# Nanobody mutations against a ketosteroid isomerase-like protein

The target is a ketosteroid isomerase-like protein from Actinomycetes. Its binding site here is built mostly from helices and loops, including a proline-rich stretch near the C-terminus.

Target sequence: MSTTTTSTALDVVSAYHAAWTSGDLDSAIALVADDVVVHAPGEDVIGKEAYREYLGGFLQIMTGHTPLAAFGDDQQAVLFYFPHTPVTQSAPASERFVVSDGKIKESHLVFDRLSYAPPEEAH

The binder is a nanobody of 117 residues, with three binding loops (CDR1, CDR2 and CDR3) on a supporting framework.

Starting design: EVQLVESGGGLVQPGRSLTLSCAASGFTIGDHLTGWYRQAPGKQRELVAAIYYTETYYADSVKGRFTISRDNAKNSIYLQMNSLRPEDTALYYCAAFDLMNPFKEYWGQGTQVTVSS

Here is the predicted structure of the unmutated complex.
Amino acid sequence: MSTTTTSTALDVVSAYHAAWTSGDLDSAIALVADDVVVHAPGEDVIGKEAYREYLGGFLQIMTGHTPLAAFGDDQQAVLFYFPHTPVTQSAPASERFVVSDGKIKESHLVFDRLSYAPPEEAH
Amino acid sequence: EVQLVESGGGLVQPGRSLTLSCAASGFTIGDHLTGWYRQAPGKQRELVAAIYYTETYYADSVKGRFTISRDNAKNSIYLQMNSLRPEDTALYYCAAFDLMNPFKEYWGQGTQVTVSS
Repeated sequence: MSTTTTSTALDVVSAYHAAWTSGDLDSAIALVADDVVVHAPGEDVIGKEAYREYLGGFLQIMTGHTPLAAFGDDQQAVLFYFPHTPVTQSAPASERFVVSDGKIKESHLVFDRLSYAPPEEAH
Repeated sequence: EVQLVESGGGLVQPGRSLTLSCAASGFTIGDHLTGWYRQAPGKQRELVAAIYYTETYYADSVKGRFTISRDNAKNSIYLQMNSLRPEDTALYYCAAFDLMNPFKEYWGQGTQVTVSS
């Protein structure tokens, strides 16, 4: 059976990203710590249950994605990718993760909010 | 209380048309990414069509047959479904998403569309 030794943060994060971008939210959330902190634009998302709702909401509008880059070491990983949505396919997103005990403990999410903003002439 | 209420579902024969309506209350639908989703028994819910200001999206399976529209004055969106097929049979949901805060999502209760001969 699998052991907990030698998994890198990139291994954990890659499995997490592959799961949720394919619609398998349960498998993705299983790799997230109960007390996770996600620093998202606007306000922080605290705890595994709140994060599941946040990620699930975005998954509802996601129509695909284009991966760009992934890097990591034993403790952290960074992903760059372009989510596809009805609004845009060219707005980049980046997530920096901290992994502890095989689970995502902290994440920083950066994305181009201007691409999702109302057009200047609309209310 | 925020609500989305779907209507217009029913039983129809293949090749016929239906128009689904979704009325929003408690928020301004024109400020949101809104759309129609469907879920057939035993399948995952899928996005069918969406509208955000001037942008529209259609799933490949419905392009050319379905048209989404929005009437801001009535705070409503619509789905015109033409040339219906048995595989379009599903529970159709209206949804709205506030993209400027942490994603807030609102869902209706669904309206059943059944296409059978």

Residues are numbered sequentially along each chain, not by an antibody scheme. On the target, the site takes in a helical face from Glu53 to Ile61, loops around Glu43 and Pro86, and the segment from Phe111 to Pro119. Every structure and binding effect described here comes from computation rather than experiment.

Mutant 1. Phenylalanine in place of Tyr53, together with asparagine in place of Tyr57, is predicted to be highly damaging relative to the start. Both positions lie in the binder's CDR2, where Tyr53 rests against the target's Pro118, Pro119 and Ala122, and Tyr57 against its Thr63 and Pro86. The mutant cannot be placed reliably on the target, so there are no new contacts to read, and the blame cannot be divided between the mutations. The starting design stays.

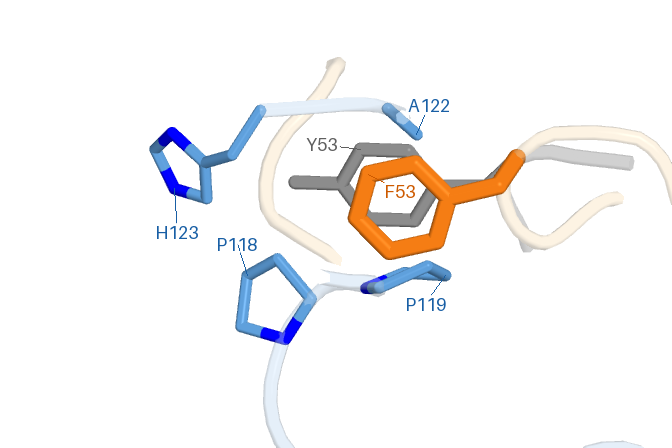
Phenylalanine in place of binder Tyr53 near target Pro118, Pro119 and Ala122, with the old side chain gray, the new one orange and target residues blue. In every panel, a dashed line is a polar contact in that particular model; the description keeps to bonds found in a majority of the models.

Mutant 2. With phenylalanine in place of Leu33 in CDR1 and isoleucine in place of Phe97 in CDR3, the binder comes out ahead in the prediction. Each position keeps its target partners: Ile61, Pro86 and Val87 for position 33, and Gln60 and Ile61 for position 97. Nearby, binder Leu99 reaches Ile61 and binder Glu105 gains a hydrogen bond to the target's Gly57 backbone, while binder Ala50 leaves Pro86. Redistributing bulk around Ile61 may improve the fit, though this pair alone cannot show which mutation matters. Both are carried forward.

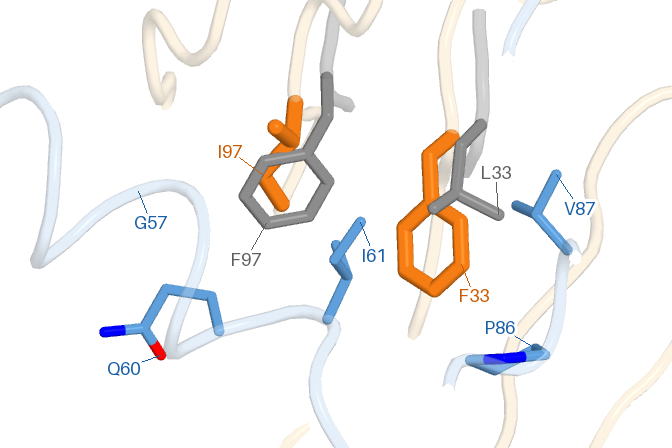
Phenylalanine in place of Leu33 and isoleucine in place of Phe97, with target Gln60, Ile61, Pro86 and Val87.

Mutant 3. Isoleucine in place of Glu55, in CDR2, is computed to be favorable. The glutamate only grazes the target's Pro86, whereas isoleucine settles against the neighboring Val87, and binder Tyr52 picks up target Ala117. A branched hydrocarbon probably suits this nonpolar loop better than a charged group that prefers water. This becomes the best design so far.

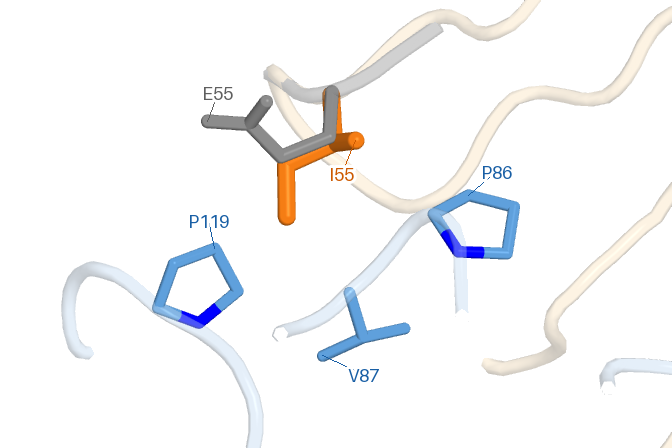
Isoleucine in place of Glu55, beside target Pro86, Val87 and Pro119.

Mutant 4. Histidine in place of the binder's Phe33 is predicted to be harmful. Phenylalanine spans the target's Ile61, Pro86 and Val87, but histidine holds only Ile61. Its smaller, more polar ring seems a poorer match for this hydrophobic patch. New contacts from binder Ile55 and Phe103 do not make up the difference, and Phe33 stays.

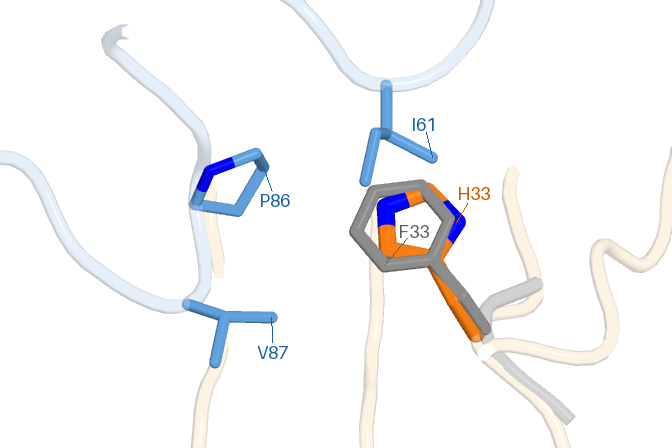
Histidine in place of Phe33, with target Ile61, Pro86 and Val87.

Mutant 5. Glutamate in place of Tyr52, in CDR2, comes out far behind in the prediction. The tyrosine lies against target Val87 and Ala117 and hydrogen-bonds to the backbone of Tyr116. Glutamate retains just Val87, while binder Ile55 loses that same valine and binder Met100 loses target Pro118. The likely problem is a charge sitting where a broad ring covered mostly nonpolar surface. The mutation is dropped.

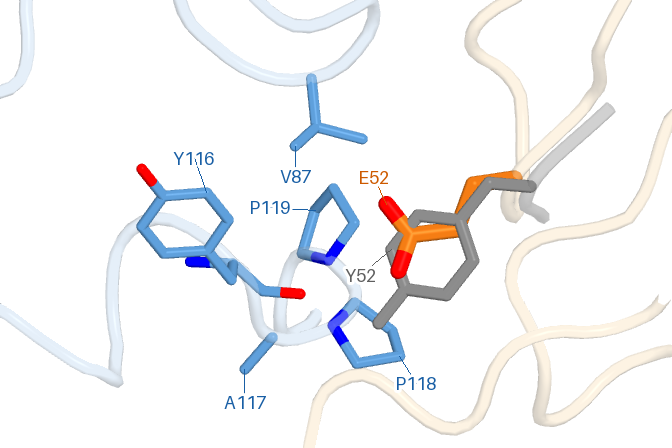
Glutamate in place of Tyr52, with target Val87, Tyr116 and Ala117.

Mutant 6. In CDR3, glutamine in place of Glu105 is predicted to be neutral. Glutamine still touches the target's Gly57 but gives up the hydrogen bond to its backbone, and binder Ile55 gains target Pro119. Neither that bond nor the negative charge appears essential. With no clear gain, the best design so far keeps Glu105.

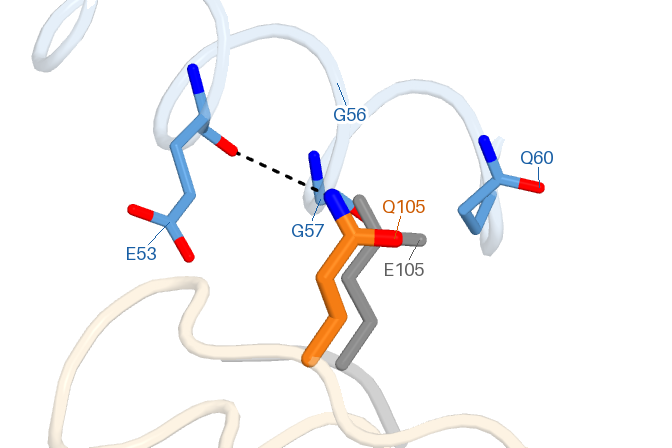
Glutamine in place of Glu105, alongside target Glu53, Gly56, Gly57 and Gln60.

Mutant 7. Methionine in place of Phe103, also in CDR3, is computed to be unfavorable. The phenylalanine nestles among target Tyr54, Gly57, Phe58 and Phe111, of which methionine reaches only Gly57 and Phe58. Binder Ile97 also loses target Ile61, and binder Met100 loses target Pro118. A flexible chain, although hydrophobic, probably fills this aromatic corner less well than a flat ring, so Phe33 remains.

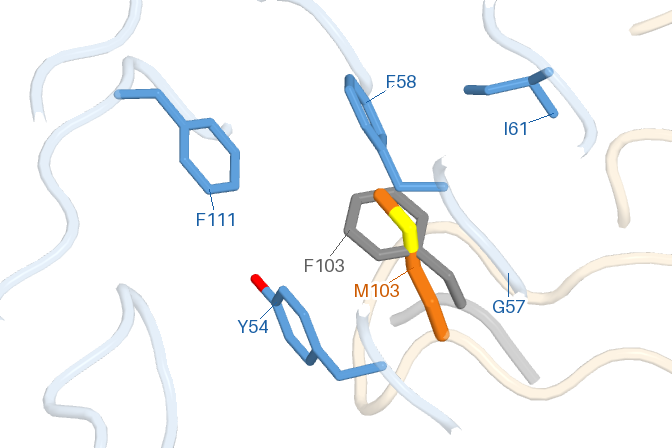
Methionine in place of Phe103, among target Tyr54, Gly57, Phe58 and Phe111.

Mutant 8. Asparagine in place of Asp31, in CDR1, is predicted to be harmless, with no real advantage. Neither side chain makes lasting contact with the target, which plausibly explains why removing the charge matters so little. Asp31 is retained.

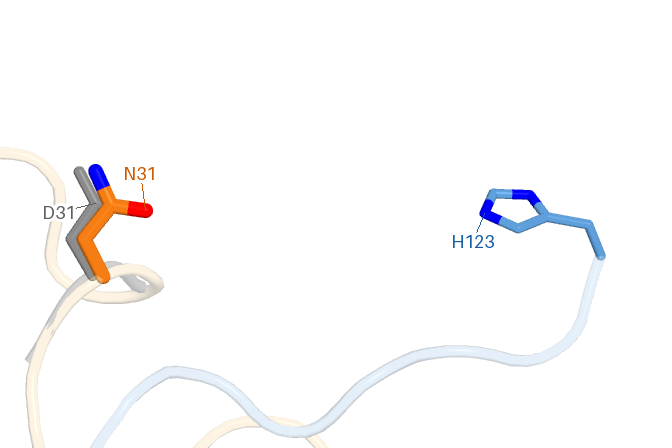
Asparagine in place of Asp31, shown with target His123.

Mutant 9. Arginine in place of the binder's Phe33 is predicted to be strongly deleterious. With phenylalanine, this position sits on target Ile61, Pro86 and Val87; with arginine, no dependable binding arrangement emerges. A reasonable inference is that a long, charged side chain is costly to bury on a patch with no opposite charge. The best design so far is unchanged.

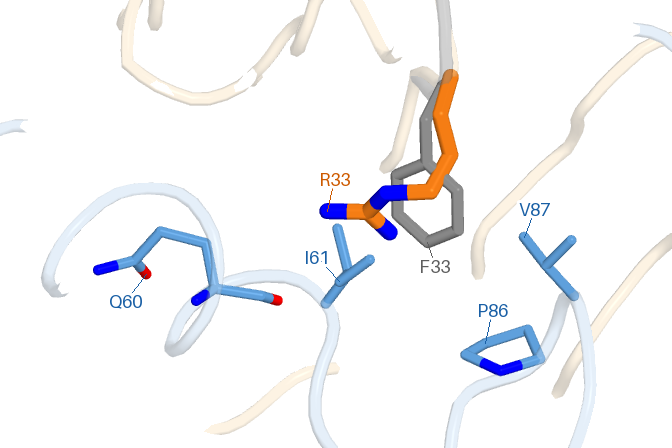
Arginine in place of Phe33, overlaid on the earlier design's pose, with target Gln60, Ile61, Pro86 and Val87.

Mutant 10. Phenylalanine in place of the binder's Tyr52 is predicted to be tolerated, finishing about level with the best design so far. The hydrogen bond to the target's Tyr116 backbone disappears, but the ring keeps Val87 and Ala117 and adds Pro118 and Pro119, while binder Met100 lets go of Pro118. This suggests that the ring matters more than its hydroxyl, or that the extra packing offsets the missing bond. Tyr52 stays.

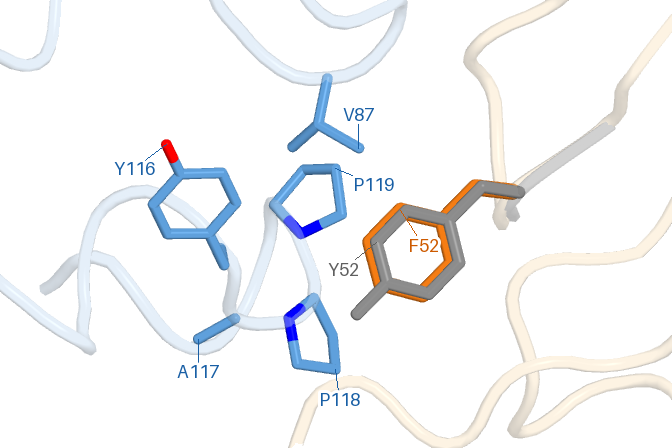
Phenylalanine in place of Tyr52, with target Val87 and Tyr116 through Pro119.

Mutant 11. Leucine in place of Phe33, a return to the starting CDR1 residue, comes out behind in the prediction. Leucine keeps target Ile61 and Pro86 but loses Val87, even as binder Ala50 regains Pro86 and binder Phe103 regains Ile61. Because it isolates one mutation from mutant 2, this comparison supports keeping Phe33 on its own merits. Hydrophobicity alone seems insufficient for the best fit, with the larger ring covering the patch more fully.

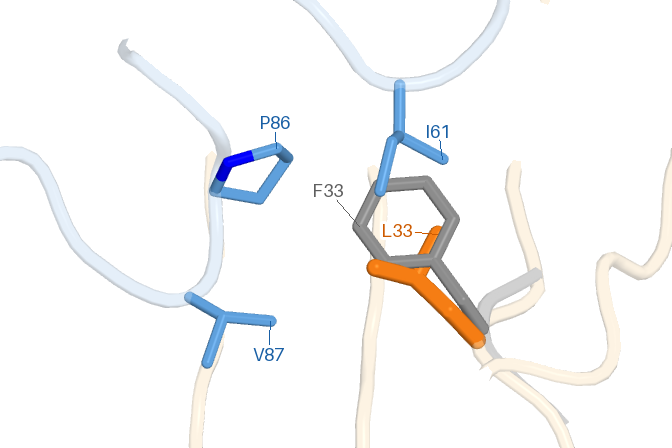
Leucine in place of Phe33, beside target Ile61, Pro86 and Val87.

Mutant 12. Serine in place of Tyr52 and proline in place of Tyr53 are together computed to be very unfavorable. These CDR2 tyrosines engage target Val87 and much of the stretch from Tyr116 to Ala122, and neither replacement keeps a consistent hold on the target. Gains elsewhere, including binder Thr54 against target Pro119, do not compensate. Losing both rings removes considerable surface, and proline may also reshape the loop, but the two effects cannot be separated. Neither mutation is kept.

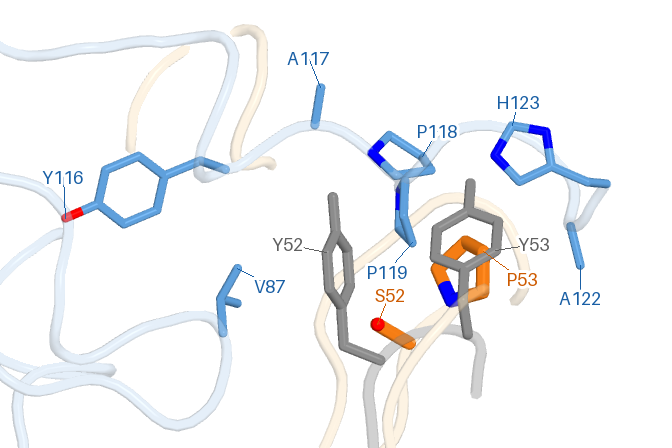
Serine in place of Tyr52 and proline in place of Tyr53, with target Val87, Tyr116 through Pro119, and Ala122.

Mutant 13. Methionine in place of the binder's Tyr52 is predicted to be severely damaging. Like glutamate, it touches target Val87 but loses Ala117 and the bond to the Tyr116 backbone, and binder Ile55 again slips off Val87. Since methionine is uncharged, the common problem is probably the absence of an aromatic ring. The tyrosine remains.

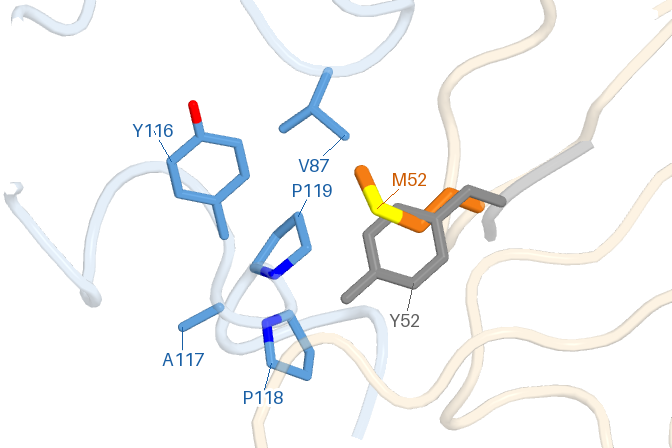
Methionine in place of Tyr52, near target Val87, Tyr116 and Ala117.

Mutant 14. Glutamine in place of Pro102, in CDR3, is predicted to be beneficial. Proline leans on the target's Tyr54; glutamine preserves that contact and adds a hydrogen bond to the backbone of target Glu43. Next door, binder Phe103 gains target Ile61. Glutamine can donate hydrogen bonds, which proline cannot, and a less constrained loop may also help. The mutation joins the best design so far.

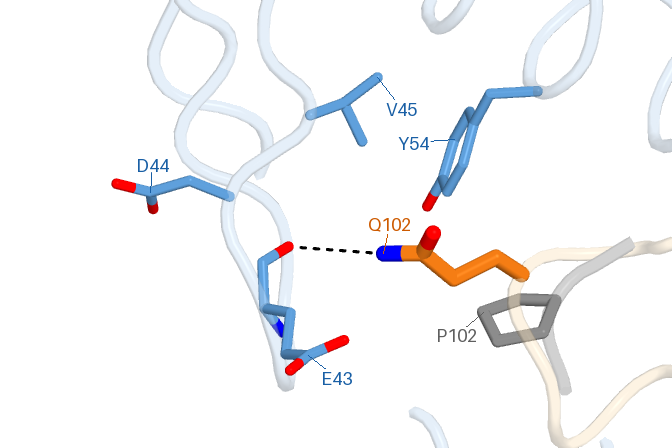
Glutamine in place of Pro102, with target Glu43, Asp44, Val45 and Tyr54.

Mutant 15. Valine in place of Ile97, in CDR3, comes out roughly even in the prediction. Shorter by a carbon, valine keeps target Ile61 but no longer reaches Gln60, and binder Ile55 loses target Val87. A branched hydrophobic side chain against Ile61 appears to be enough here. Ile97 is kept.

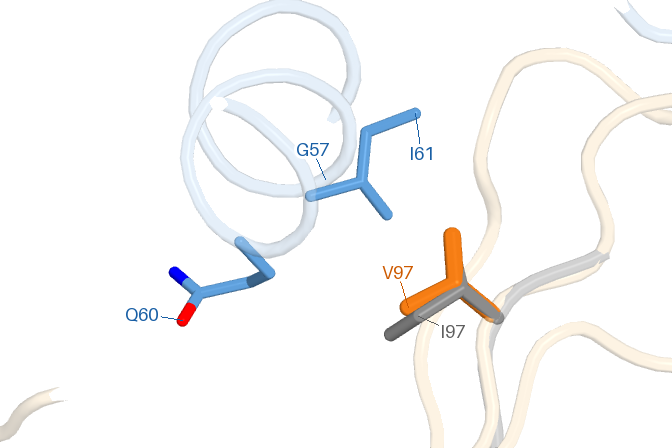
Valine in place of Ile97, next to target Gly57, Gln60 and Ile61.

Mutant 16. Combining glutamate in place of Tyr52 with isoleucine in place of Tyr57, both in CDR2, is predicted to be very harmful. Position 52 keeps target Val87 but loses Ala117, Pro118 and the Tyr116 backbone bond, while position 57 keeps target Pro86 but loses Thr63. Binder Phe33, Ile55 and Ile97 shed contacts too. Glutamate alone carries a large predicted penalty in mutant 5 and could explain this result, leaving the isoleucine's effect unknown. Both mutations are discarded.

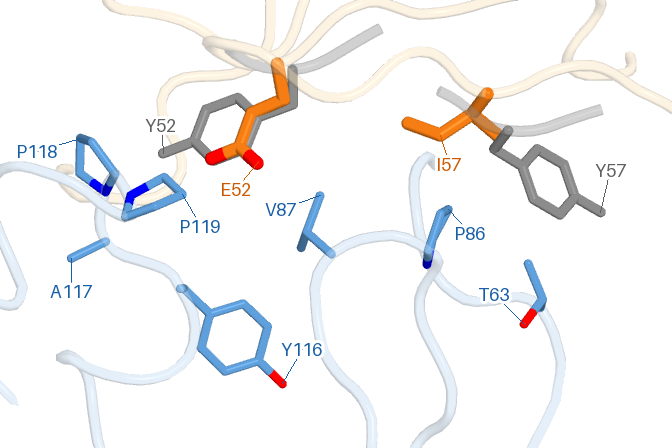
Glutamate in place of Tyr52 and isoleucine in place of Tyr57, with target Thr63, Pro86, Val87 and Tyr116 through Pro119.

The best design overall is mutant 14, which carries Phe33, Ile55, Ile97 and Gln102. It comes out far ahead of the start in the prediction, and its interface is modelled with confidence.

Final design: EVQLVESGGGLVQPGRSLTLSCAASGFTIGDHFTGWYRQAPGKQRELVAAIYYTITYYADSVKGRFTISRDNAKNSIYLQMNSLRPEDTALYYCAAIDLMNQFKEYWGQGTQVTVSS

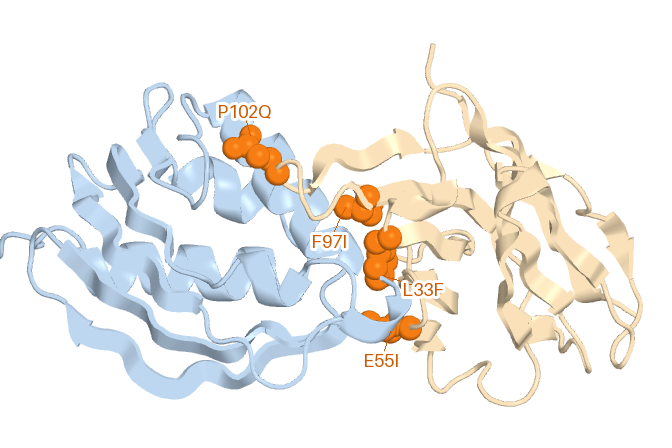
The whole final complex, with the target pale blue, the binder pale orange and side chains that differ from the start as orange spheres.

For this target, the predictions favor a largely hydrophobic binding face anchored by aromatic rings. Binder position 33 does best with phenylalanine, bridging target Ile61 and the loop at Pro86 and Val87. Position 52 takes tyrosine or phenylalanine between Val87 and the C-terminal stretch, and position 103 prefers phenylalanine among the target's Tyr54, Phe58 and Phe111. Binder Tyr53 and Tyr57 cover target prolines and are sensible to keep, although neither is tested alone.

Around these anchors, the predictions favor isoleucine over glutamate at binder position 55, accept isoleucine or valine at 97, and prefer glutamine to proline at 102, where it can bond to the target's Glu43 backbone. Positions 31 and 105 accept an acid or its amide. The changes they argue against are putting charge at 33 or 52, trading Phe33 for histidine or leucine, and replacing the ring at 52 or 103 with a flexible chain, even one as hydrophobic as methionine.